Engineer: The target is tubulin-specific chaperone A from Morchella, possibly just one domain of it: MLFRLTARSLLTPRAPPTRTLASTSFSGRNPVDIKVDEISEQYAIAKDELEIAVEETEKRSIYAADDRATVREELEKLENLYRDSVSTLPAEQGEEIRRRVEQRIREFRNAVQELNKADLED

The starting nanobody, numbered sequentially along its chain, is: QVQLVESGGGLVQAGGSLRLSCAASGSTFYILLLGWYRQAPGKQRELVATIIILSEIKYADSVKGRFTISRDNAKNTVYLQMNSLKPEDTAVYYCRHLVSSSSSVGDYWGQGTQVTVSS

This is the structural model for those sequences.
């Protein structure tokens, strides 16, 4: 059985100076992993909406323009979450977030921009 | 403009395999959706398999487990590997690309390639 952080902070020979019980007990995850998980969850939501919008655009559905607009809204949420996550943490941790997710977000943004060209056909 | 050239069709006995290819050429474009559709005599054209933007793959229920769609981005080519073929798979197979270029979205189809599965 691993040591509990609360009990271990008193028993650990080199008790962590500022170890937080919630952080270690919660999964041993650092703040970067938590933020990347939040970003990834919003990415999955946005990607599902993008797939719907592409299908509706392919069908020339009367709903296609609305679905494309929904994707833009989900992208905005994703961009805001990413920006806020990077700015809330110390620079080194923000840079690690950027390294882990920025390319995925850039590719998604580009895909949305390309899909939006269908608006010019209406 | 985008041109699609299909190949790989032909006559095969039931239980056999074929691999269809669809090569895309033309100016710079971004692929929103690509895939394979088929039309049997007297039937409506139906979806067989698609790759949707950012790599989501969908199959018709009738081909799941037997057909595999894939792509080679370096060659701008999409493939349909068809295994365990049945007489019911006999159809003209069409490649489709929904693409974005310049300031518009275009919907392109290949000429079709015949697949005939004999019992």
């Amino acid at each position: 059985m691993l040591f509990r952080l609360t009990a271990r902070s008193l028993l650990t020979p080199r008790a962590p100076p500022t170890r937080t019980l919630a952080s270690t007990s919660f999964s041993g995850r650092n703040p970067v992993d938590i933020k990347v998980d939040e970003i990834s969850e919003q990415y999955a939501i946005a990607k599902d909406e993008l797939e719907i919008a592409v299908e509706e655009t392919e069908k020339r559905s009367i709903y296609a323009a609305d679905d494309r607009a929904t994707v833009r809204e989900e992208l905005e949420k994703l961009e805001n979450l990413y920006r806020d996550s990077v700015s809330t943490l110390p620079a080194e941790q923000g840079e690690e977030i950027r390294r882990r997710v920025e390319q995925r977000i850039r590719e998604f943004r580009n895909a949305v921009q390309e899909l939006n060209k269908a608006d010019l056909e209406d | 403009q985008v041109q699609l050239v299909e190949s790989g069709g032909g006559l095969v006995q039931a239980g056999g395999s074929l691999r269809l290819s669809c090569a895309a050429s033309g100016s710079t474009f971004y692929i929103l959706l690509l895939g394979w559709y088929r039309q049997a005599p007297g039937k409506q054209r139906e979806l067989v398999a698609t790759i949707i933007i950012l790599s989501e793959i969908k199959y018709a229920d009738s081909v799941k487990g037997r057909f595999t769609i894939s792509r080679d981005n370096a060659k701008n080519t999409v493939y349909l590997q068809m295994n365990s073929l049945k007489p019911e798979d006999t159809a003209v197979y069409y490649c489709r690309h929904l693409v974005s270029s310049s300031s518009s979205v275009g919907d392109y189809w290949g000429q079709g390639t015949q697949v005939t599965v004999s019992s």

Analyst: Every structure and binding outcome here is computed, not measured.

Engineer: Is the L33S design likely to gain or lose affinity for the target?

Analyst: It is predicted to lose affinity. The binder's L33, in CDR1, rests against the target's V54 and E58. With serine, no reliable binding pose emerges, probably because such a small, polar side chain cannot cover that stretch of helix.

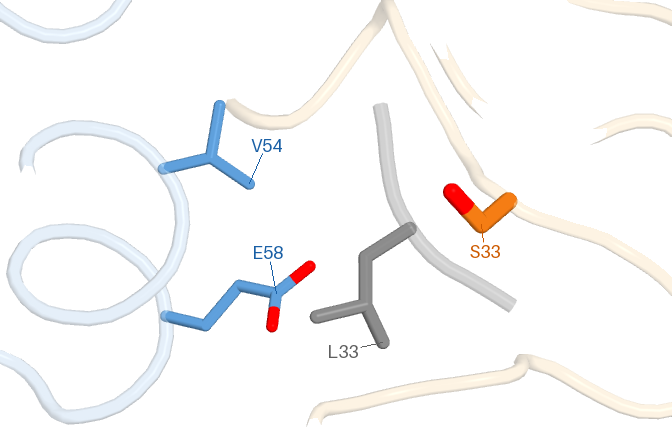
L33S beside the target's V54 and E58, with the old side chain gray, the new one orange and target residues blue. Here and below, any dashes link polar atoms that lie close in one sampled model; a bond that most other predictions lack is treated as absent in the text.

Engineer: Assuming L54E were built, would it beat the running best?

Analyst: Probably not; it is predicted to fall far short. L54, in the binder's CDR2, lies against the target's L50 and F108, and its backbone hydrogen bonds to K47. The variant has no dependable pose. Putting a charge against those hydrophobic residues likely costs more than pairing with K47 could repay.

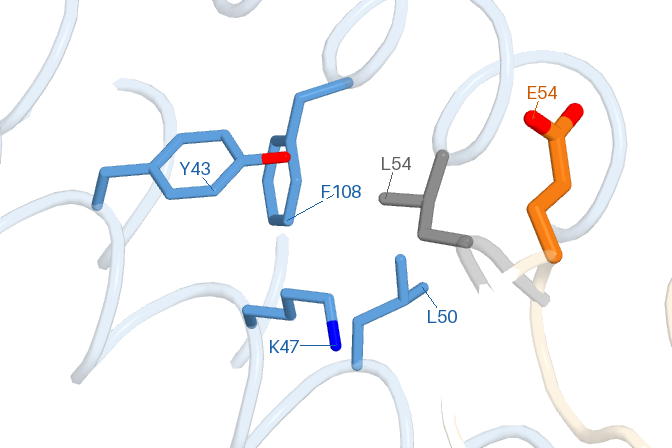
L54E laid onto the earlier pose, with the target's Y43, K47, L50 and F108.

Engineer: If we make Y30D, do we lose affinity?

Analyst: Yes, predicted affinity falls. This CDR1 tyrosine covers the target's A111 and E114, and with aspartate the placement becomes uncertain. Losing the broad ring and bringing a negative charge near E114 could both contribute.

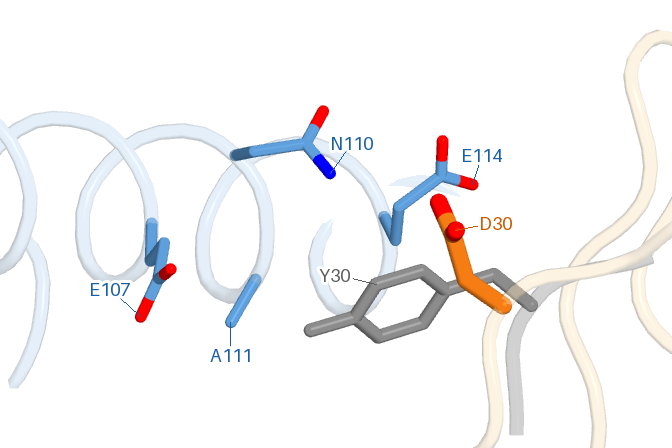
Y30D laid onto the earlier pose, with the target's E107, N110, A111 and E114.

Engineer: How would you assess V105R, a gain or a loss?

Analyst: A large predicted loss. V105, in CDR3, nestles against the target's K117 and A118, with a backbone hydrogen bond to E121. Arginine leaves the pose unresolved. It may be too long for that spot, and its charge may be unwelcome beside K117.

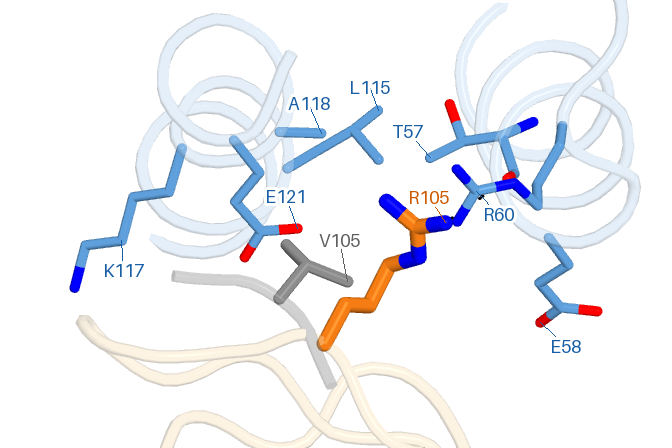
V105R with nearby target residues, including K117, A118 and E121.

Engineer: Would an S104R design outdo the running best?

Analyst: No, it is expected to bind much more weakly. This CDR3 serine only grazes the target's K117 and E121, and the arginine variant finds no convincing pose. So light a contact explains little, though the extra bulk may disturb the loop.

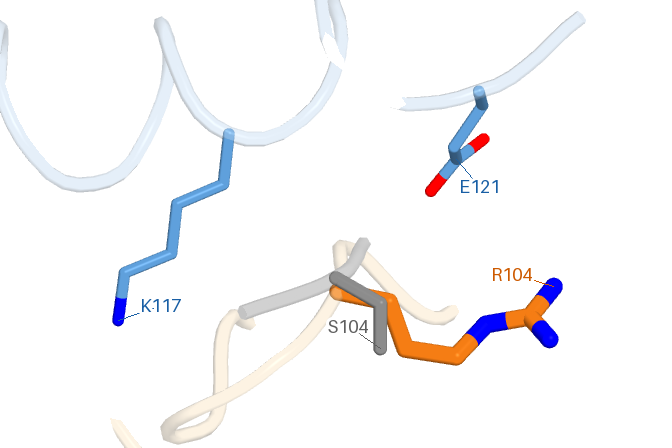
S104R beside the target's K117 and E121.

Engineer: Does V105M cost us affinity?

Analyst: Yes, modelled affinity drops, though less than with arginine. Methionine is hydrophobic like valine, yet the pose that holds this position against the target's K117 and A118 is again in doubt. Together, the two substitutions suggest that a compact side chain matters here, beyond simply being uncharged.

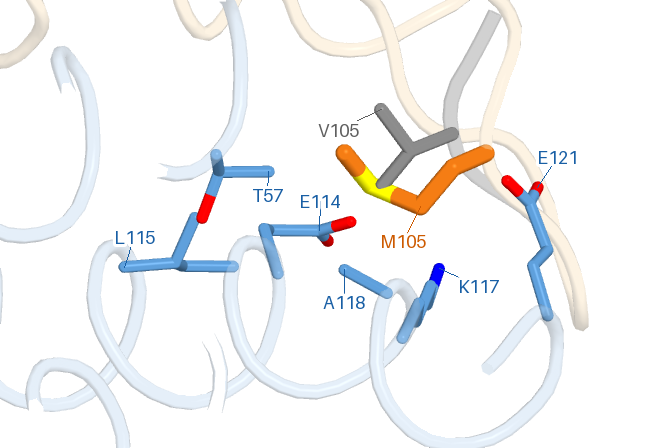
V105M with nearby target residues, including K117, A118 and E121.

Engineer: Is I53V likely to gain or lose affinity?

Analyst: It is predicted to gain a great deal, and becomes the running best. In CDR2, isoleucine touches the target's L50, V54 and A111, while valine, one carbon smaller, keeps only A111. The lost contacts don't explain a gain. Perhaps the smaller side chain lets the loop settle more comfortably against the helices.

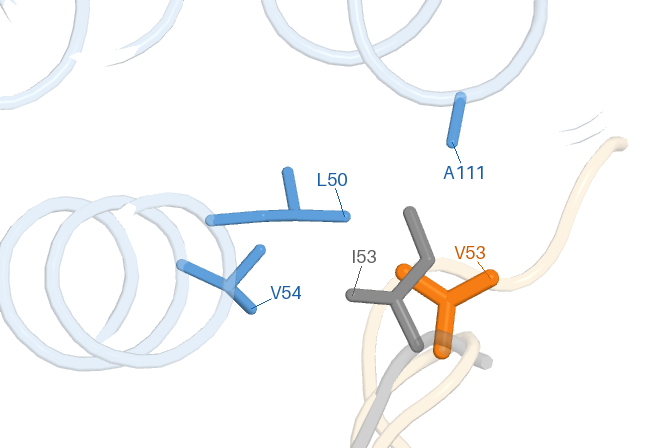
I53V among the target's L50, V54 and A111.

Engineer: Suppose we add L32M. Would that beat the running best?

Analyst: Probably not; the prediction puts it far behind. Leucine and methionine at this CDR1 position both contact the target's L115, but in the variant the binder's V53 loses its contact with A111. The longer, more flexible methionine may be shifting the neighboring loop, so keeping the local contact is not enough.

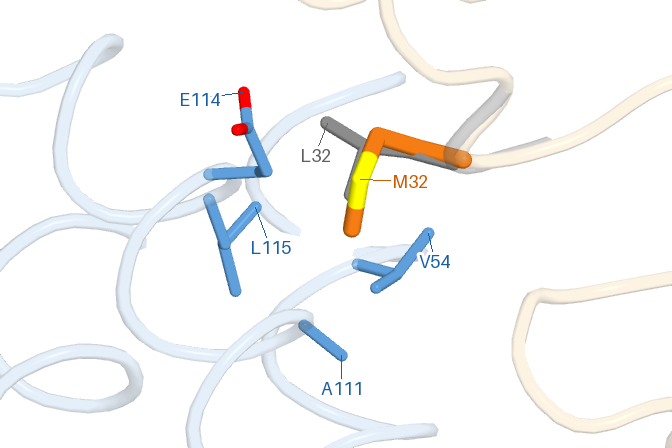
L32M with the target's V54, A111, E114 and L115.

Engineer: If we make L33S with V53 in place, do we lose affinity?

Analyst: Yes, predicted affinity falls sharply. Leucine still leans on the target's V54 and E58, and serine again yields no trustworthy pose. Seeing a loss in both backgrounds supports a need for hydrophobic bulk here.

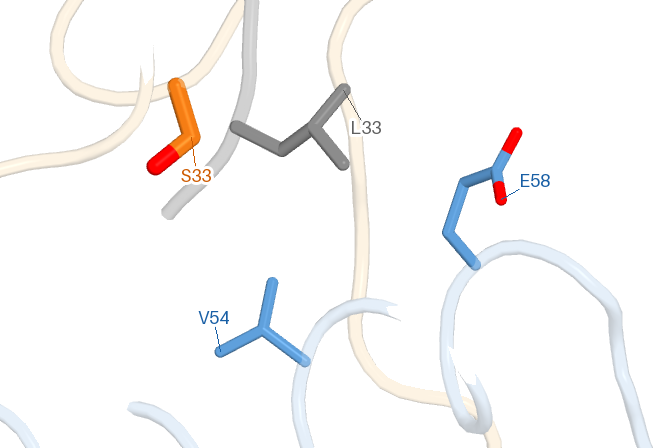
L33S laid onto the earlier pose, with the target's V54 and E58.

Engineer: What about S102Q, a gain or a loss?

Analyst: Likely neither; predicted affinity holds. This CDR3 position hydrogen bonds to the target's K117 through its backbone, which glutamine does just as serine does. That probably makes the side chain less important. The running best keeps serine.

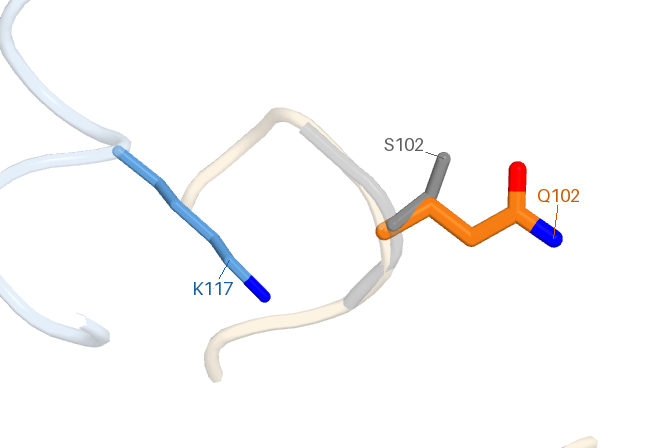
S102Q beside the target's K117.

Engineer: Assuming D107T were built, would it bind better than the running best?

Analyst: Yes, it is predicted to, and it becomes the running best, carrying V53 along. The binder's residue 107, in CDR3, only brushes the target's E58 and R60 as either aspartate or threonine. No new contact accounts for the gain. Removing a negative charge near E58 may help, although the positive R60 is nearby too.

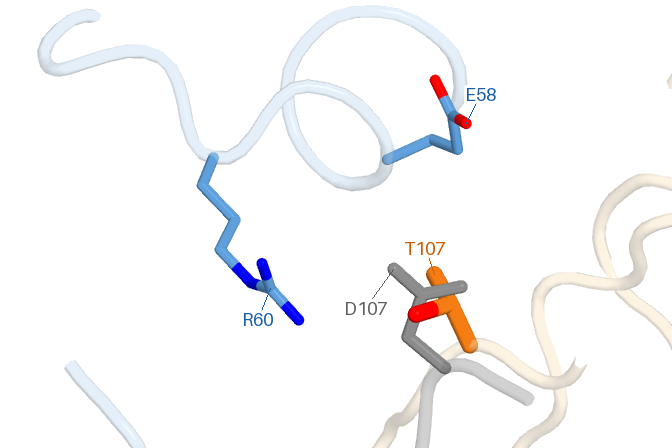
The binder's D107T near the target's E58 and R60.

Engineer: Do we give up affinity with L98K?

Analyst: Yes, a lot, by prediction. L98, in CDR3, sits against the target's T57 and E58. Lysine might seem a natural partner for the glutamate, but the variant has no settled pose. The site seems to prefer leucine's nonpolar surface, and the binder's R96 already supplies a salt bridge to E58.

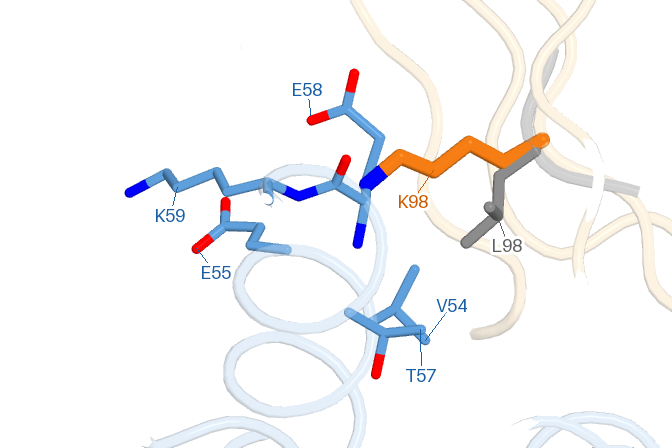
L98K laid onto the earlier pose, with the target's V54, E55, T57, E58 and K59.

Engineer: Is E56T likely to raise or lower affinity?

Analyst: Neither; computed affinity stays about level. This CDR2 glutamate has no consistent target contact in the running best. Threonine hydrogen bonds to the target's E51, and the binder's S55 now does too, but the binder's K58 loses its salt bridge to E51. The gains and the loss plausibly cancel, and the substitution is not carried forward.

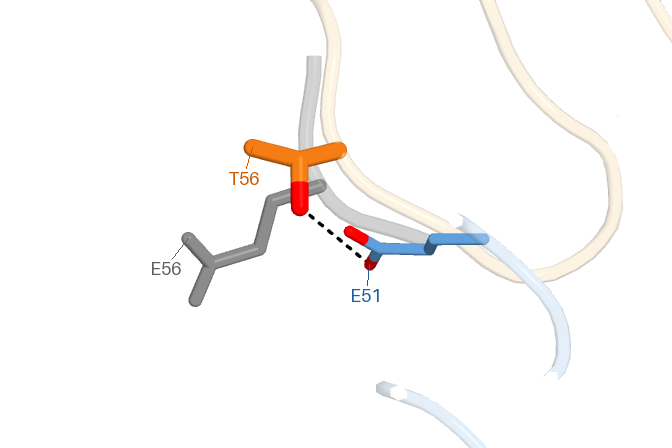
E56T beside the target's E51.

Engineer: Would an S103N design come out ahead of the running best?

Analyst: Probably not; they are predicted to be even. Serine and asparagine at this CDR3 position both just skim the target's K117 and L120. Exchanging small polar residues at the edge of the interface apparently changes little, so serine stays.

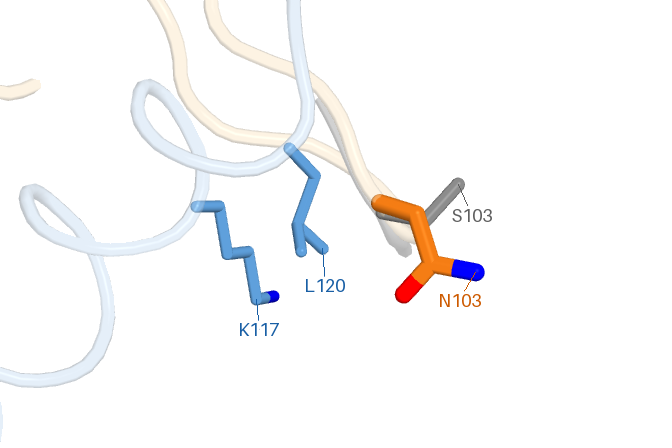
S103N near the target's K117 and L120.

Engineer: If we make S102Q alongside V53 and T107, do we lose affinity?

Analyst: No, predicted affinity is kept, with no real gain. The backbone hydrogen bond to the target's K117 again survives, consistent with a contact that depends little on the side chain. The running best is unchanged.

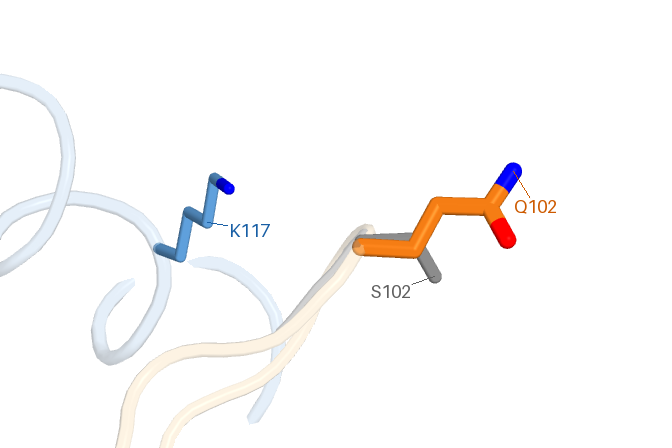
S102Q with the target's K117.

Engineer: Should we expect a gain or a loss from S104Y?

Analyst: A large predicted loss. In the running best, the binder's S104 rests against the target's E121, whereas tyrosine makes no lasting target contact. Arginine also fares badly here, which suggests that this part of CDR3 needs a small residue to sit properly.

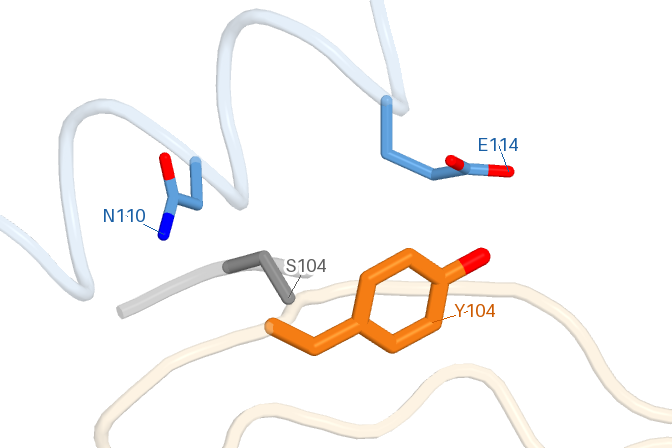
S104Y with the old binder laid onto the new pose, showing the target's N110 and E114.

Engineer: Which design is best overall?

Analyst: The one carrying I53V and D107T. It has a confidently modelled interface and is predicted to bind far better than the starting nanobody: QVQLVESGGGLVQAGGSLRLSCAASGSTFYILLLGWYRQAPGKQRELVATIIVLSEIKYADSVKGRFTISRDNAKNTVYLQMNSLKPEDTAVYYCRHLVSSSSSVGTYWGQGTQVTVSS

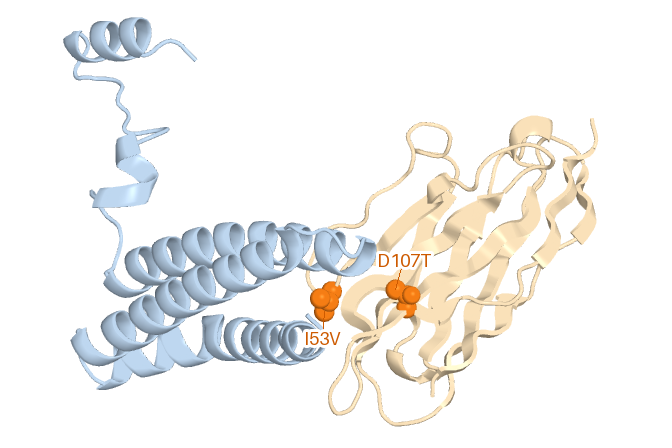
The whole final complex, with the target pale blue, the binder pale orange and the side chains at 53 and 107 as orange spheres.

Engineer: What does this target want from a binder?

Analyst: The predictions favor well-fitted hydrophobic side chains across its largely helical site. In CDR1, that means Y30 over the target's A111 and E114, L32 on L115, and L33 on V54 and E58. In CDR2, it means a compact V53 on A111 and L54 on the target's E107 and F108. In CDR3, it means L98 on T57 and E58, and a short V105 on K117 and A118.

Polar contacts surround these. The binder's K58 pairs with the target's E51 and E55, R96 pairs with the target's E58, and S100 hydrogen bonds to E114, though none of these three binder residues is varied here. The backbone at binder positions 101 and 102 reaches K117. The predictions prefer a small serine at binder position 104 and threonine over aspartate at 107, and they tolerate the polar swaps tried at 56, 102 and 103.

They disfavor charged replacements at binder positions 30, 54, 98 and 105, even where an opposite charge lies close by. They also argue against shrinking L33 to serine, putting methionine at 32 or 105, and adding bulk at 104.